Edits to a nanobody modelled against a Chloroflexota histidine phosphatase family protein

The target, a histidine phosphatase family protein from Chloroflexota, has the sequence: MLKVKIKKDIFEHMLEELYLIRHAAPDRSIKTPYNIHPGPPLTSDGRQEALQTAVWLQDRGIEHLFASPFERTRETADIIVDWLAMPFTYINTLREGAPGETMDQIRARMAGLFAQLDNGLLRRVVLISHGAPIRALLQHTTQDRIDLSTHNYDSGNNTPTSGVWHGIRDVTSWSWELAFHPVRELV

The starting binder, a nanobody (VHH) of 119 residues, has the sequence: EVQLVESGGGVVQPGGSLRLSCAASGFTIDDQFMYWYRQAAGIERELIASILVGNITAYVDSVKGRFTISRDNSENTMYLQMNSLRAEDTGLYYCATLLLDGGTSSKVWGQGTLVTVSS

The predicted pose of the binder on its target:
């Protein structure tokens, strides 16, 4: 018999797209610990990177942005939110790996956040975070099948500063592309 | 122990209003993604509204503009204000949250509260 139980509303309630954004370039001249809140702010070059990312995000149907509370992610988010005129929320789950926090622990909190978003009604969401949480989510959503071997930035990060991983729900998994990587202005 | 208890269901005429409550115990709701579902007879349970950190809300099209999800962190209670009720809004209404358990997640449900919109 016909089993058309799937309604238009059910399809509209599933997470469809994720944009994972690493913070823009931090100011290395400031002596604050990177992995203890708040961490360093952005450089002026970093702010220009964040603006490029903001422009790239325009008109993509993004419904909400969540950001790590660290200073470098806060400043990145401020630039993007100001440009897009979008809602914005801090969420501690997106924070940098803490001293002594293992990759398994980072993956667990990122998997939890993904499950909460995926169970919700937002379809297109931006997450502004850090290299290790982003990698954890890329690996979690692909059951560790994603190939990151060609993505090496800042001597080991899989995401460039202010870079954007764009994820789209597939039938059984997620497909990811590093869809944007800001270019530095020539000096 | 984590528990959710819905209340506020009842019988109402089309065009009427009801306010549902979801009282939480065993955790605080202010850091949680919380959800409202409904289940009409013969239909699978469907998500209709969600509330996120920072009181960011989302709705399915069929209830948008008529239903308002909110929470009161001091009472540890989530609400669903339902206005302009229609016969198709009849069903059991459940609140839910998602708990992380050792890298996996499980949904916690209330018992449901019945809403009947009769013409």
């Amino acid at each position: 018999m016909l089993k058309v139980k799937i309604k238009k509303d059910i399809f509209e309630h599933m997470l469809e797209e994720l944009y994972l954004i690493r913070h823009a370039a931090p100011d290395r001249s400031i002596k604050t610990p990177y992995n203890i809140h708040p961490g360093p702010p952005l450089t002026s070059d970093g702010r220009q990177e964040a603006l490029q990312t903001a422009v790239w995000l325009q008109d993509r149907g993004i419904e909400h942005l969540f950001a790590s509370p660290f200073e470098r992610t806060r400043e990145t988010a401020d630039i993007i939110v100001d440009w897009l005129a979008m809602p914005f929320t801090y969420i501690n789950t997106l924070r940098e790996g803490a001293p002594g926090e293992t990759m398994d622990q980072i993956r667990a909190r990122m998997a939890g956040l993904f499950a909460q978003l995926d169970n919700g009604l937002l379809r297109r969401v931006v997450l502004i975070s850090h290299g290790a949480p982003i990698r954890a989510l890329l690996q979690h959503t692909t059951q560790d099948r994603i190939d990151l071997s060609t993505h090496n930035y800042d001597s080991g990060n899989n995401t460039p500063t202010s870079g954007v991983w764009h994820g789209i729900r597939d039938v059984t998994s997620w497909s990811w592309e590093l869809a944007f990587h800001p270019v530095r202005e020539l000096v | 122990e984590v528990q959710l208890v819905e209340s506020g269901g009842g019988v109402v005429q089309p065009g009427g209003s009801l306010r549902l409550s979801c009282a939480a115990s065993g955790f605080t709701i202010d850091d949680q993604f919380m959800y409202w579902y409904r289940q009409a007879a013969g239909i699978e349970r469907e998500l209709i509204a969600s509330i996120l950190v920072g009181n960011i809300t989302a709705y399915v099209d069929s209830v948008k503009g008529r239903f308002t999800i909110s929470r009161d962190n001091s009472e540890n209670t989530m609400y669903l204000q339902m206005n302009s009720l229609r016969a198709e809004d009849t069903g059991l209404y459940y609140c839910a949250t998602l708990l992380l358990d050792g890298g996996t997640s499980s949904k916690v449900w209330g018992q449901g509260t019945l809403v009947t919109v009769s013409s």

The site comprises a helical stretch of the target from Ala108 to Asn119, the loop of Gly120, Leu121 and Leu122 that follows it, and a neighboring surface that includes His64, Phe66, Thr89 and Ile91. The binder meets it with framework residues and its three complementarity-determining regions (CDRs). Numbering is sequential along each chain and follows no antibody scheme. All structures are predicted, and each outcome is computed from them rather than measured. Each mutant is made from, and compared with, the best design so far, called the incumbent.

Phe33Tyr, in CDR1, ranks worse than the starting design, which remains the incumbent. Both rings rest against target Gln116 and Leu117, so the contacts do not explain the difference. One possibility is that the added hydroxyl is poorly accommodated beside a largely nonpolar surface.

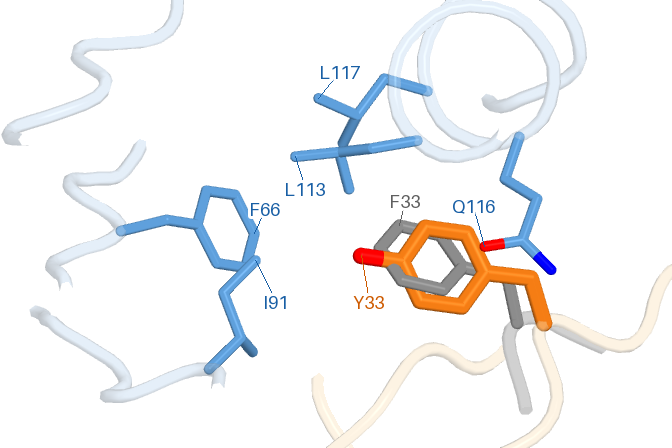
Phe33Tyr, with the old side chain in gray, the new one in orange, and target Phe66, Ile91, Leu113, Gln116 and Leu117 in blue. Only one of the repeated predictions is pictured each time, with dashes for its possible hydrogen bonds; the text counts only contacts that most of the models share.

Ile56Val in CDR2, together with Leu99Arg in CDR3, ranks better, and both edits are carried forward. Binder Ile56 lies against target His64, and the shorter valine keeps that contact while also meeting Thr89. Neither leucine nor arginine at position 99 engages the target consistently. The valine may fit the strand surface more neatly, but the gain cannot be assigned to either edit alone.

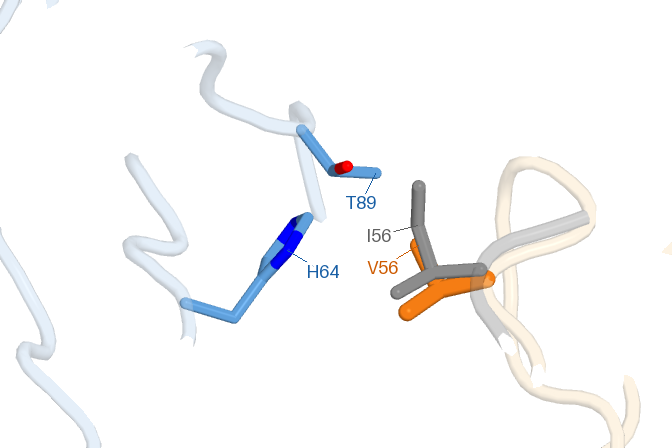
Ile56Val beside target His64 and Thr89.

Val53Leu, in CDR2, leaves the ranking about the same and is not kept. In the incumbent, the valine only grazes target Thr89 and Tyr90, whereas the longer leucine settles against Ile91. This extra nonpolar contact brings no evident advantage.

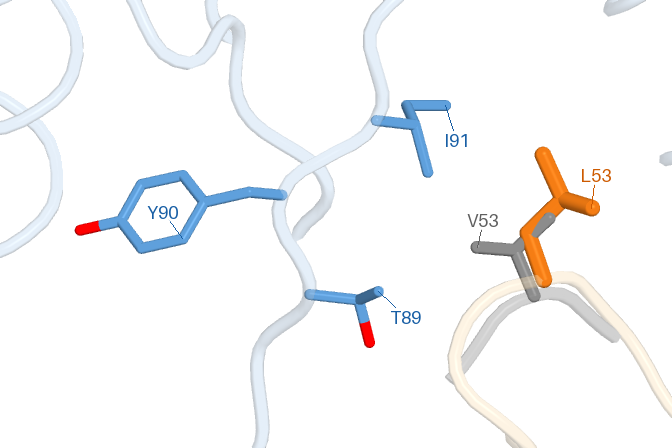
Val53Leu with target Thr89, Tyr90 and Ile91.

With Gln32Lys, in CDR1, the modelled interface improves, and the mutant becomes the incumbent. Old and new side chains alike only brush target Gln116. The visible change is in the adjacent binder residue, Phe33, whose backbone gains a hydrogen bond to Gln116. The lysine may therefore act indirectly, by influencing how CDR1 lies against the helix.

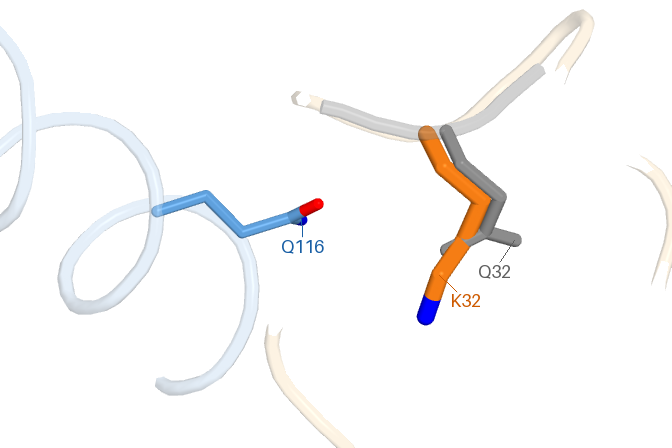
Gln32Lys near target Gln116.

Phe33Asn, in CDR1, ranks far worse and is discarded. In the incumbent, the phenylalanine sits against target Ile91, Leu113, Gln116 and Leu117, with its backbone hydrogen-bonded to Gln116. The mutant cannot be placed reliably on the target, so its contacts are unknown. A small polar amide probably cannot replace the broad nonpolar face of the ring.

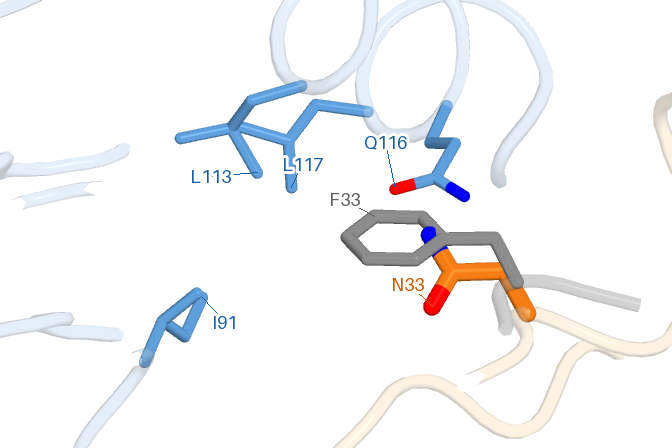
Phe33Asn with target Ile91, Leu113, Gln116 and Leu117.

Leu98Ile, in CDR3, is computed to be unfavorable, and the leucine stays. It lies along target Ala115, Gln116 and Asn119, whereas isoleucine no longer reaches Ala115. Binder Tyr35, Leu52 and Leu100 also lose contact with target Gly120, Leu122 and Gln116, respectively. Because the two side chains are isomers, shape is the likely cause: branching closer to the backbone may suit this helix less well.

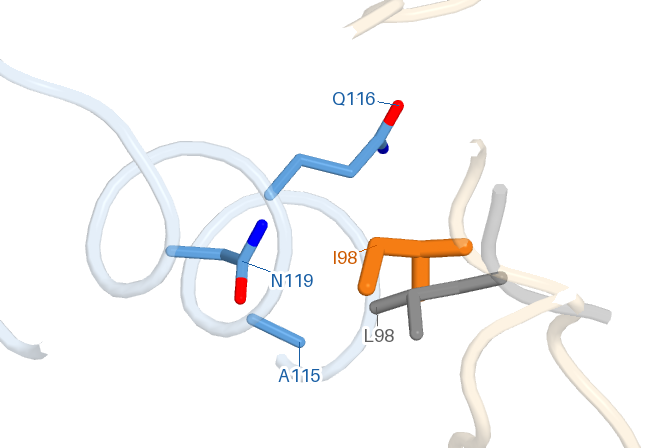
Leu98Ile alongside target Ala115, Gln116 and Asn119.

Phe33Tyr, now made in the incumbent carrying Lys32, Val56 and Arg99, ranks far worse and is dropped. The tyrosine still touches target Gln116 but gives up Ile91, Leu113, Leu117 and the backbone hydrogen bond. The binder shifts, bringing its Val56 onto target Phe66 and its Lys107 against Asn119. Meanwhile, binder Tyr37 loses its hydrogen bond to Asn119, and Tyr35 and Leu100 part from target Gly120 and Gln116. The cost of burying a hydroxyl plausibly keeps the ring out of the nonpolar patch.

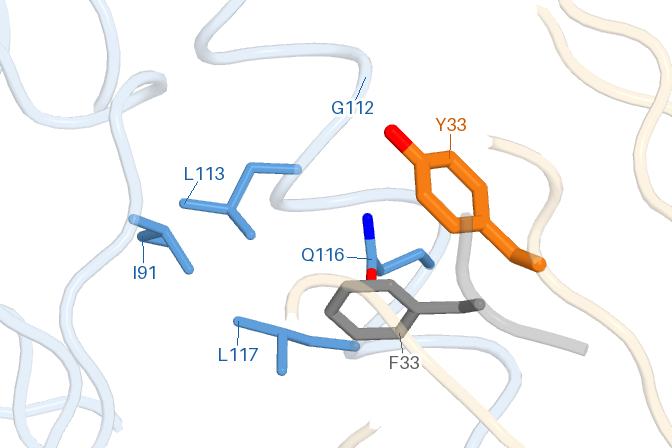
Phe33Tyr with target Ile91, Gly112, Leu113, Gln116 and Leu117.

When Lys32Ser in CDR1 is combined with Val56Phe in CDR2, the modelled interface deteriorates, and neither edit is kept. Serine lacks the lysine's glancing contact with target Gln116, and the backbone hydrogen bond from binder Phe33 disappears. Phe56 retains the valine's contact with target His64 and extends to Leu122, while binder Leu52 loses Leu122 and Tyr35 loses Gly120. A less well seated CDR1 or crowding by the new ring could be responsible, and this mutant does not separate them.

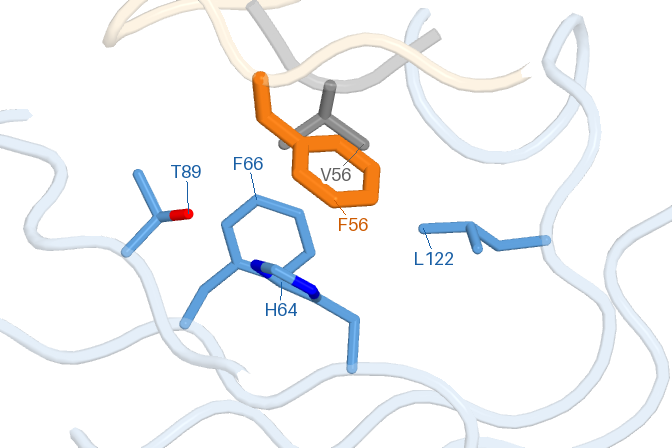
Val56Phe among target His64, Phe66, Thr89 and Leu122.

Phe33Tyr in CDR1, paired with Leu100Ile in CDR3, is computed to be strongly unfavorable, so the incumbent stands. Tyr33 keeps only its contact with target Gln116, without the backbone hydrogen bond. Ile100 touches target Gly112, as the leucine does, but misses Gln116. Binder Tyr35 loses Gly120 and Tyr37 its bond to Asn119. A new salt bridge from binder Lys107 to target Glu12, and a contact between Val56 and target Phe66, do not compensate. The pattern resembles that of Phe33Tyr alone, suggesting that the tyrosine accounts for much of the decline.

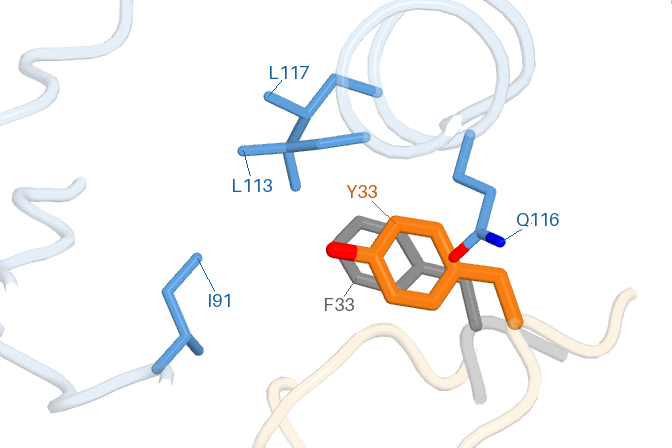
Phe33Tyr near target Ile91, Leu113, Gln116 and Leu117.

Thr104Ser, in CDR3, is computed to be neutral and is not adopted. Neither residue has a lasting contact with the target, which fits the indifference to losing a methyl group. Binder Leu52 parts from target Leu122 at no apparent cost.

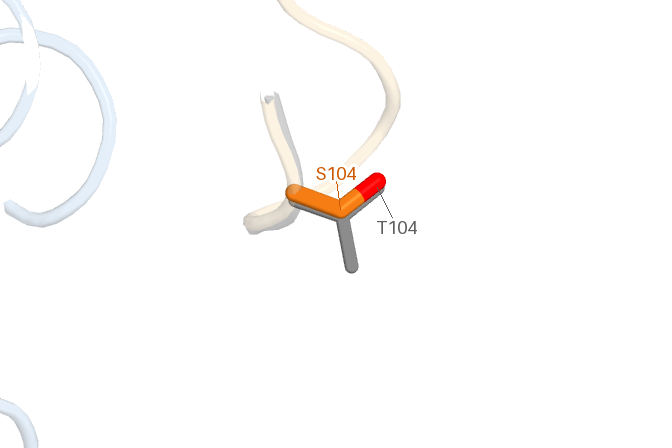
Thr104Ser, with no target residue close enough to be drawn.

Ser50Met, in CDR2, ranks about level with the incumbent, which is retained. The serine scarcely reaches target Leu121, while methionine lies against both Gly120 and Leu121. However, binder Phe33 loses its backbone hydrogen bond to Gln116, and Tyr35 and Leu52 lose target Gly120 and Leu122. The larger side chain may gain its contacts at the expense of its neighbors.

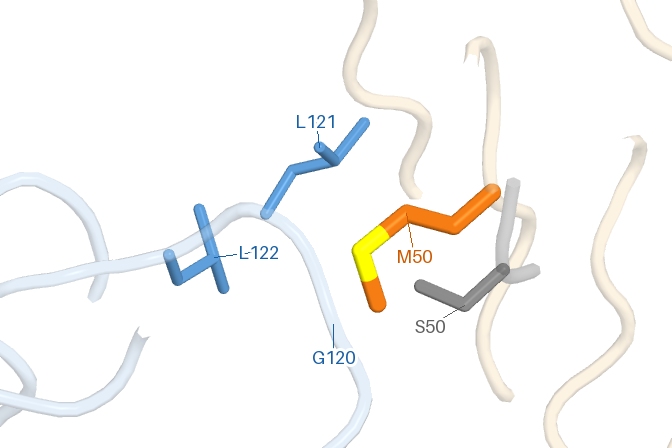
Ser50Met beside target Gly120, Leu121 and Leu122.

Ser50Asp, at the same CDR2 position, ranks better and is carried forward. In place of the serine's marginal contact, the aspartate rests against target Leu121 and forms a hydrogen bond to its backbone. Loops often leave backbone NH groups available, and a short carboxylate is well suited to accept a bond from one. That bond, gained without the losses seen with methionine, is the likely source of the improvement.

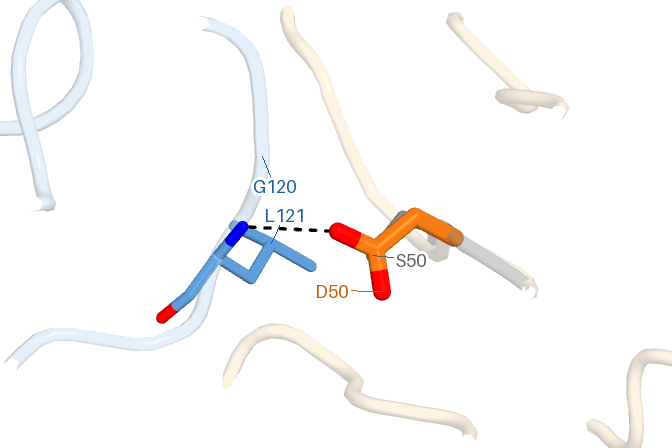
Ser50Asp beside target Gly120 and Leu121.

Tyr35His, in CDR1, makes little difference to the ranking, and the tyrosine is kept. Tyr35 hydrogen-bonds to the backbone of target Gln116 and touches Asn119 and Gly120, whereas histidine bonds to Asn119. Binder Tyr37 loses its own bond to Asn119 and Phe33 loses target Leu113, while Asp50 gains contact with Gly120. These exchanges appear roughly to balance.

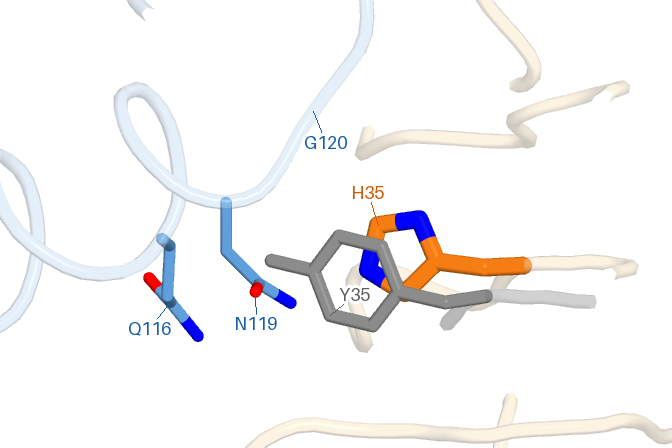
Tyr35His with target Gln116, Asn119 and Gly120.

Tyr35Leu, at the same position, ranks about the same as the incumbent and is set aside. Leucine cannot make the tyrosine's hydrogen bond and only skims target Asn119. The binder moves, so that its Phe33 trades target Leu113 and Leu117 for Asn119 and Gly120, its Leu52 reaches Gln116, and its Tyr37 no longer bonds to Asn119. The new contacts may offset the losses, and neither tyrosine's hydrogen bond seems indispensable.

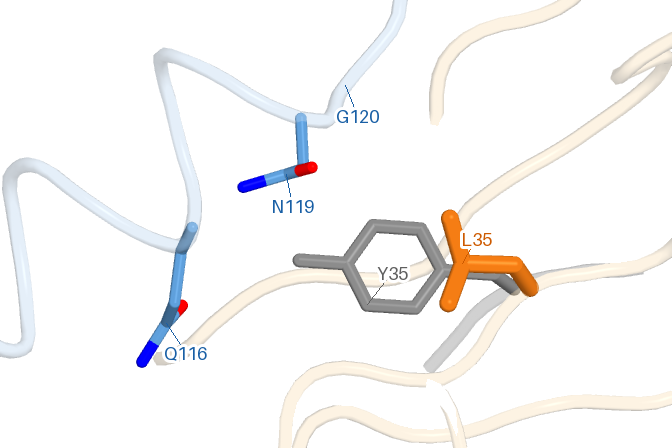
Tyr35Leu with target Gln116, Asn119 and Gly120.

Gly103His, in CDR3, has an essentially neutral outcome and is not retained. The glycine lies just within reach of target Ala108, Ala111 and His140. Histidine hydrogen-bonds to both the backbone and side chain of target Asp104 and rests on Arg107 and Ala108, while binder Leu100 loses Gln116. Polar contacts at the rim of an interface compete with water, which may explain why these add so little.

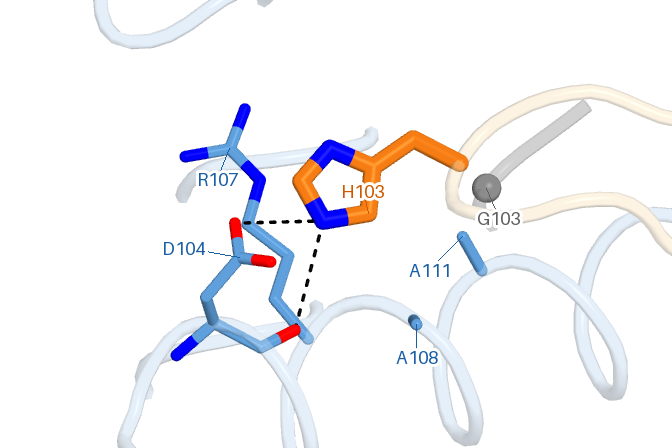
Gly103His near target Asp104, Arg107, Ala108 and Ala111.

With Gly102Ala, also in CDR3, the ranking is about unchanged, and the incumbent stands. The glycine makes a faint contact with target Ala108, and alanine makes no consistent contact at all. The added methyl group seems to have nothing to engage.

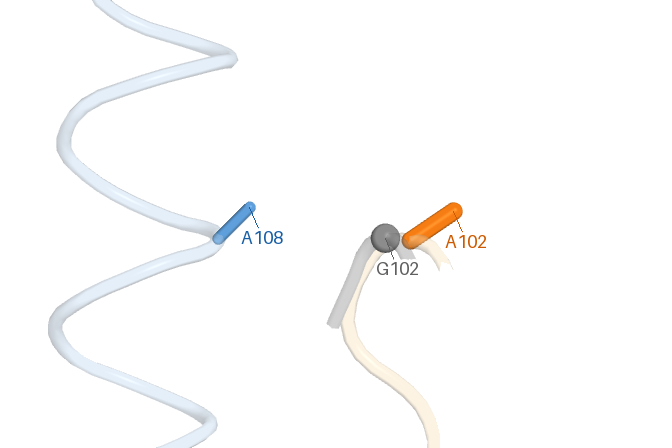
Gly102Ala near target Ala108.

Phe33Tyr, made in the incumbent that includes Asp50, ranks worse and is not kept. Here the tyrosine preserves the backbone hydrogen bond and the contacts with target Gln116 and Leu117, but loses Ile91 and Leu113. Binder Tyr37 loses its bond to Asn119, and Leu100 its contact with Gln116. A decline despite the intact backbone bond suggests that the fit of the ring itself matters.

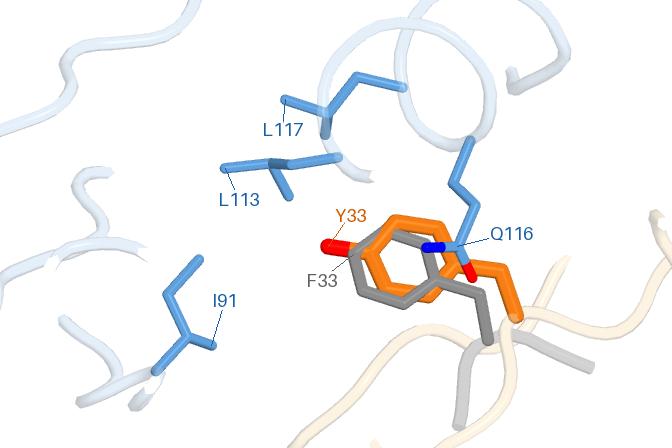
Phe33Tyr beside target Ile91, Leu113, Gln116 and Leu117.

The best design overall carries Gln32Lys, Ser50Asp, Ile56Val and Leu99Arg. It ranks far better than the start, and its interface is predicted with confidence. Its sequence is: EVQLVESGGGVVQPGGSLRLSCAASGFTIDDKFMYWYRQAAGIERELIADILVGNVTAYVDSVKGRFTISRDNSENTMYLQMNSLRAEDTGLYYCATLRLDGGTSSKVWGQGTLVTVSS

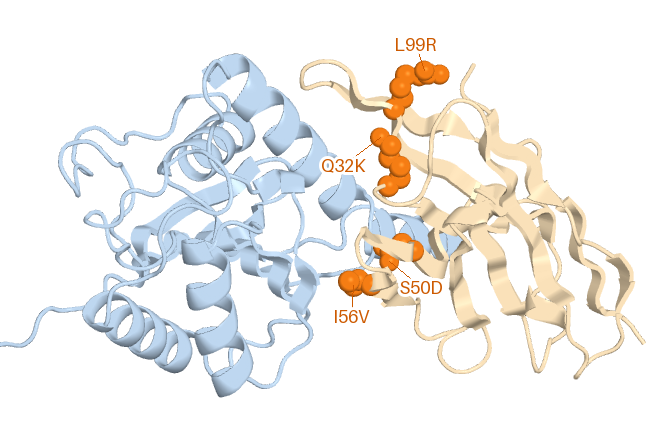
The whole final complex, with the target in pale blue, the binder in pale orange, and the side chains that differ from the start as orange spheres.

Against this target, the predictions most clearly favor phenylalanine at binder position 33, with its ring against target Ile91, Leu113, Gln116 and Leu117. They favor lysine at 32, which accompanies the backbone hydrogen bond from Phe33 to Gln116, and leucine at 98 along the target helix. At the target loop they prefer aspartate at binder position 50, bonded to the Leu121 backbone, with binder Leu47, Leu52, Ala58 and Val60 providing nonpolar contact nearby. Valine at 56, facing target His64 and Thr89, is supported only as a pair with arginine at 99. Binder Tyr35, Tyr37 and Lys107 supply hydrogen bonds around target Gln116 and Asn119, although position 35 also tolerates histidine or leucine.

The predictions disfavor tyrosine or asparagine at binder position 33, isoleucine at 98, and serine at 32 combined with phenylalanine at 56. They are indifferent to the edits tried at 53 and at 102 to 104, and to methionine at 50, even where these add contacts. What they appear to favor is a close nonpolar fit beside the helix and a hydrogen-bond acceptor at the loop, obtained without displacing neighboring contacts.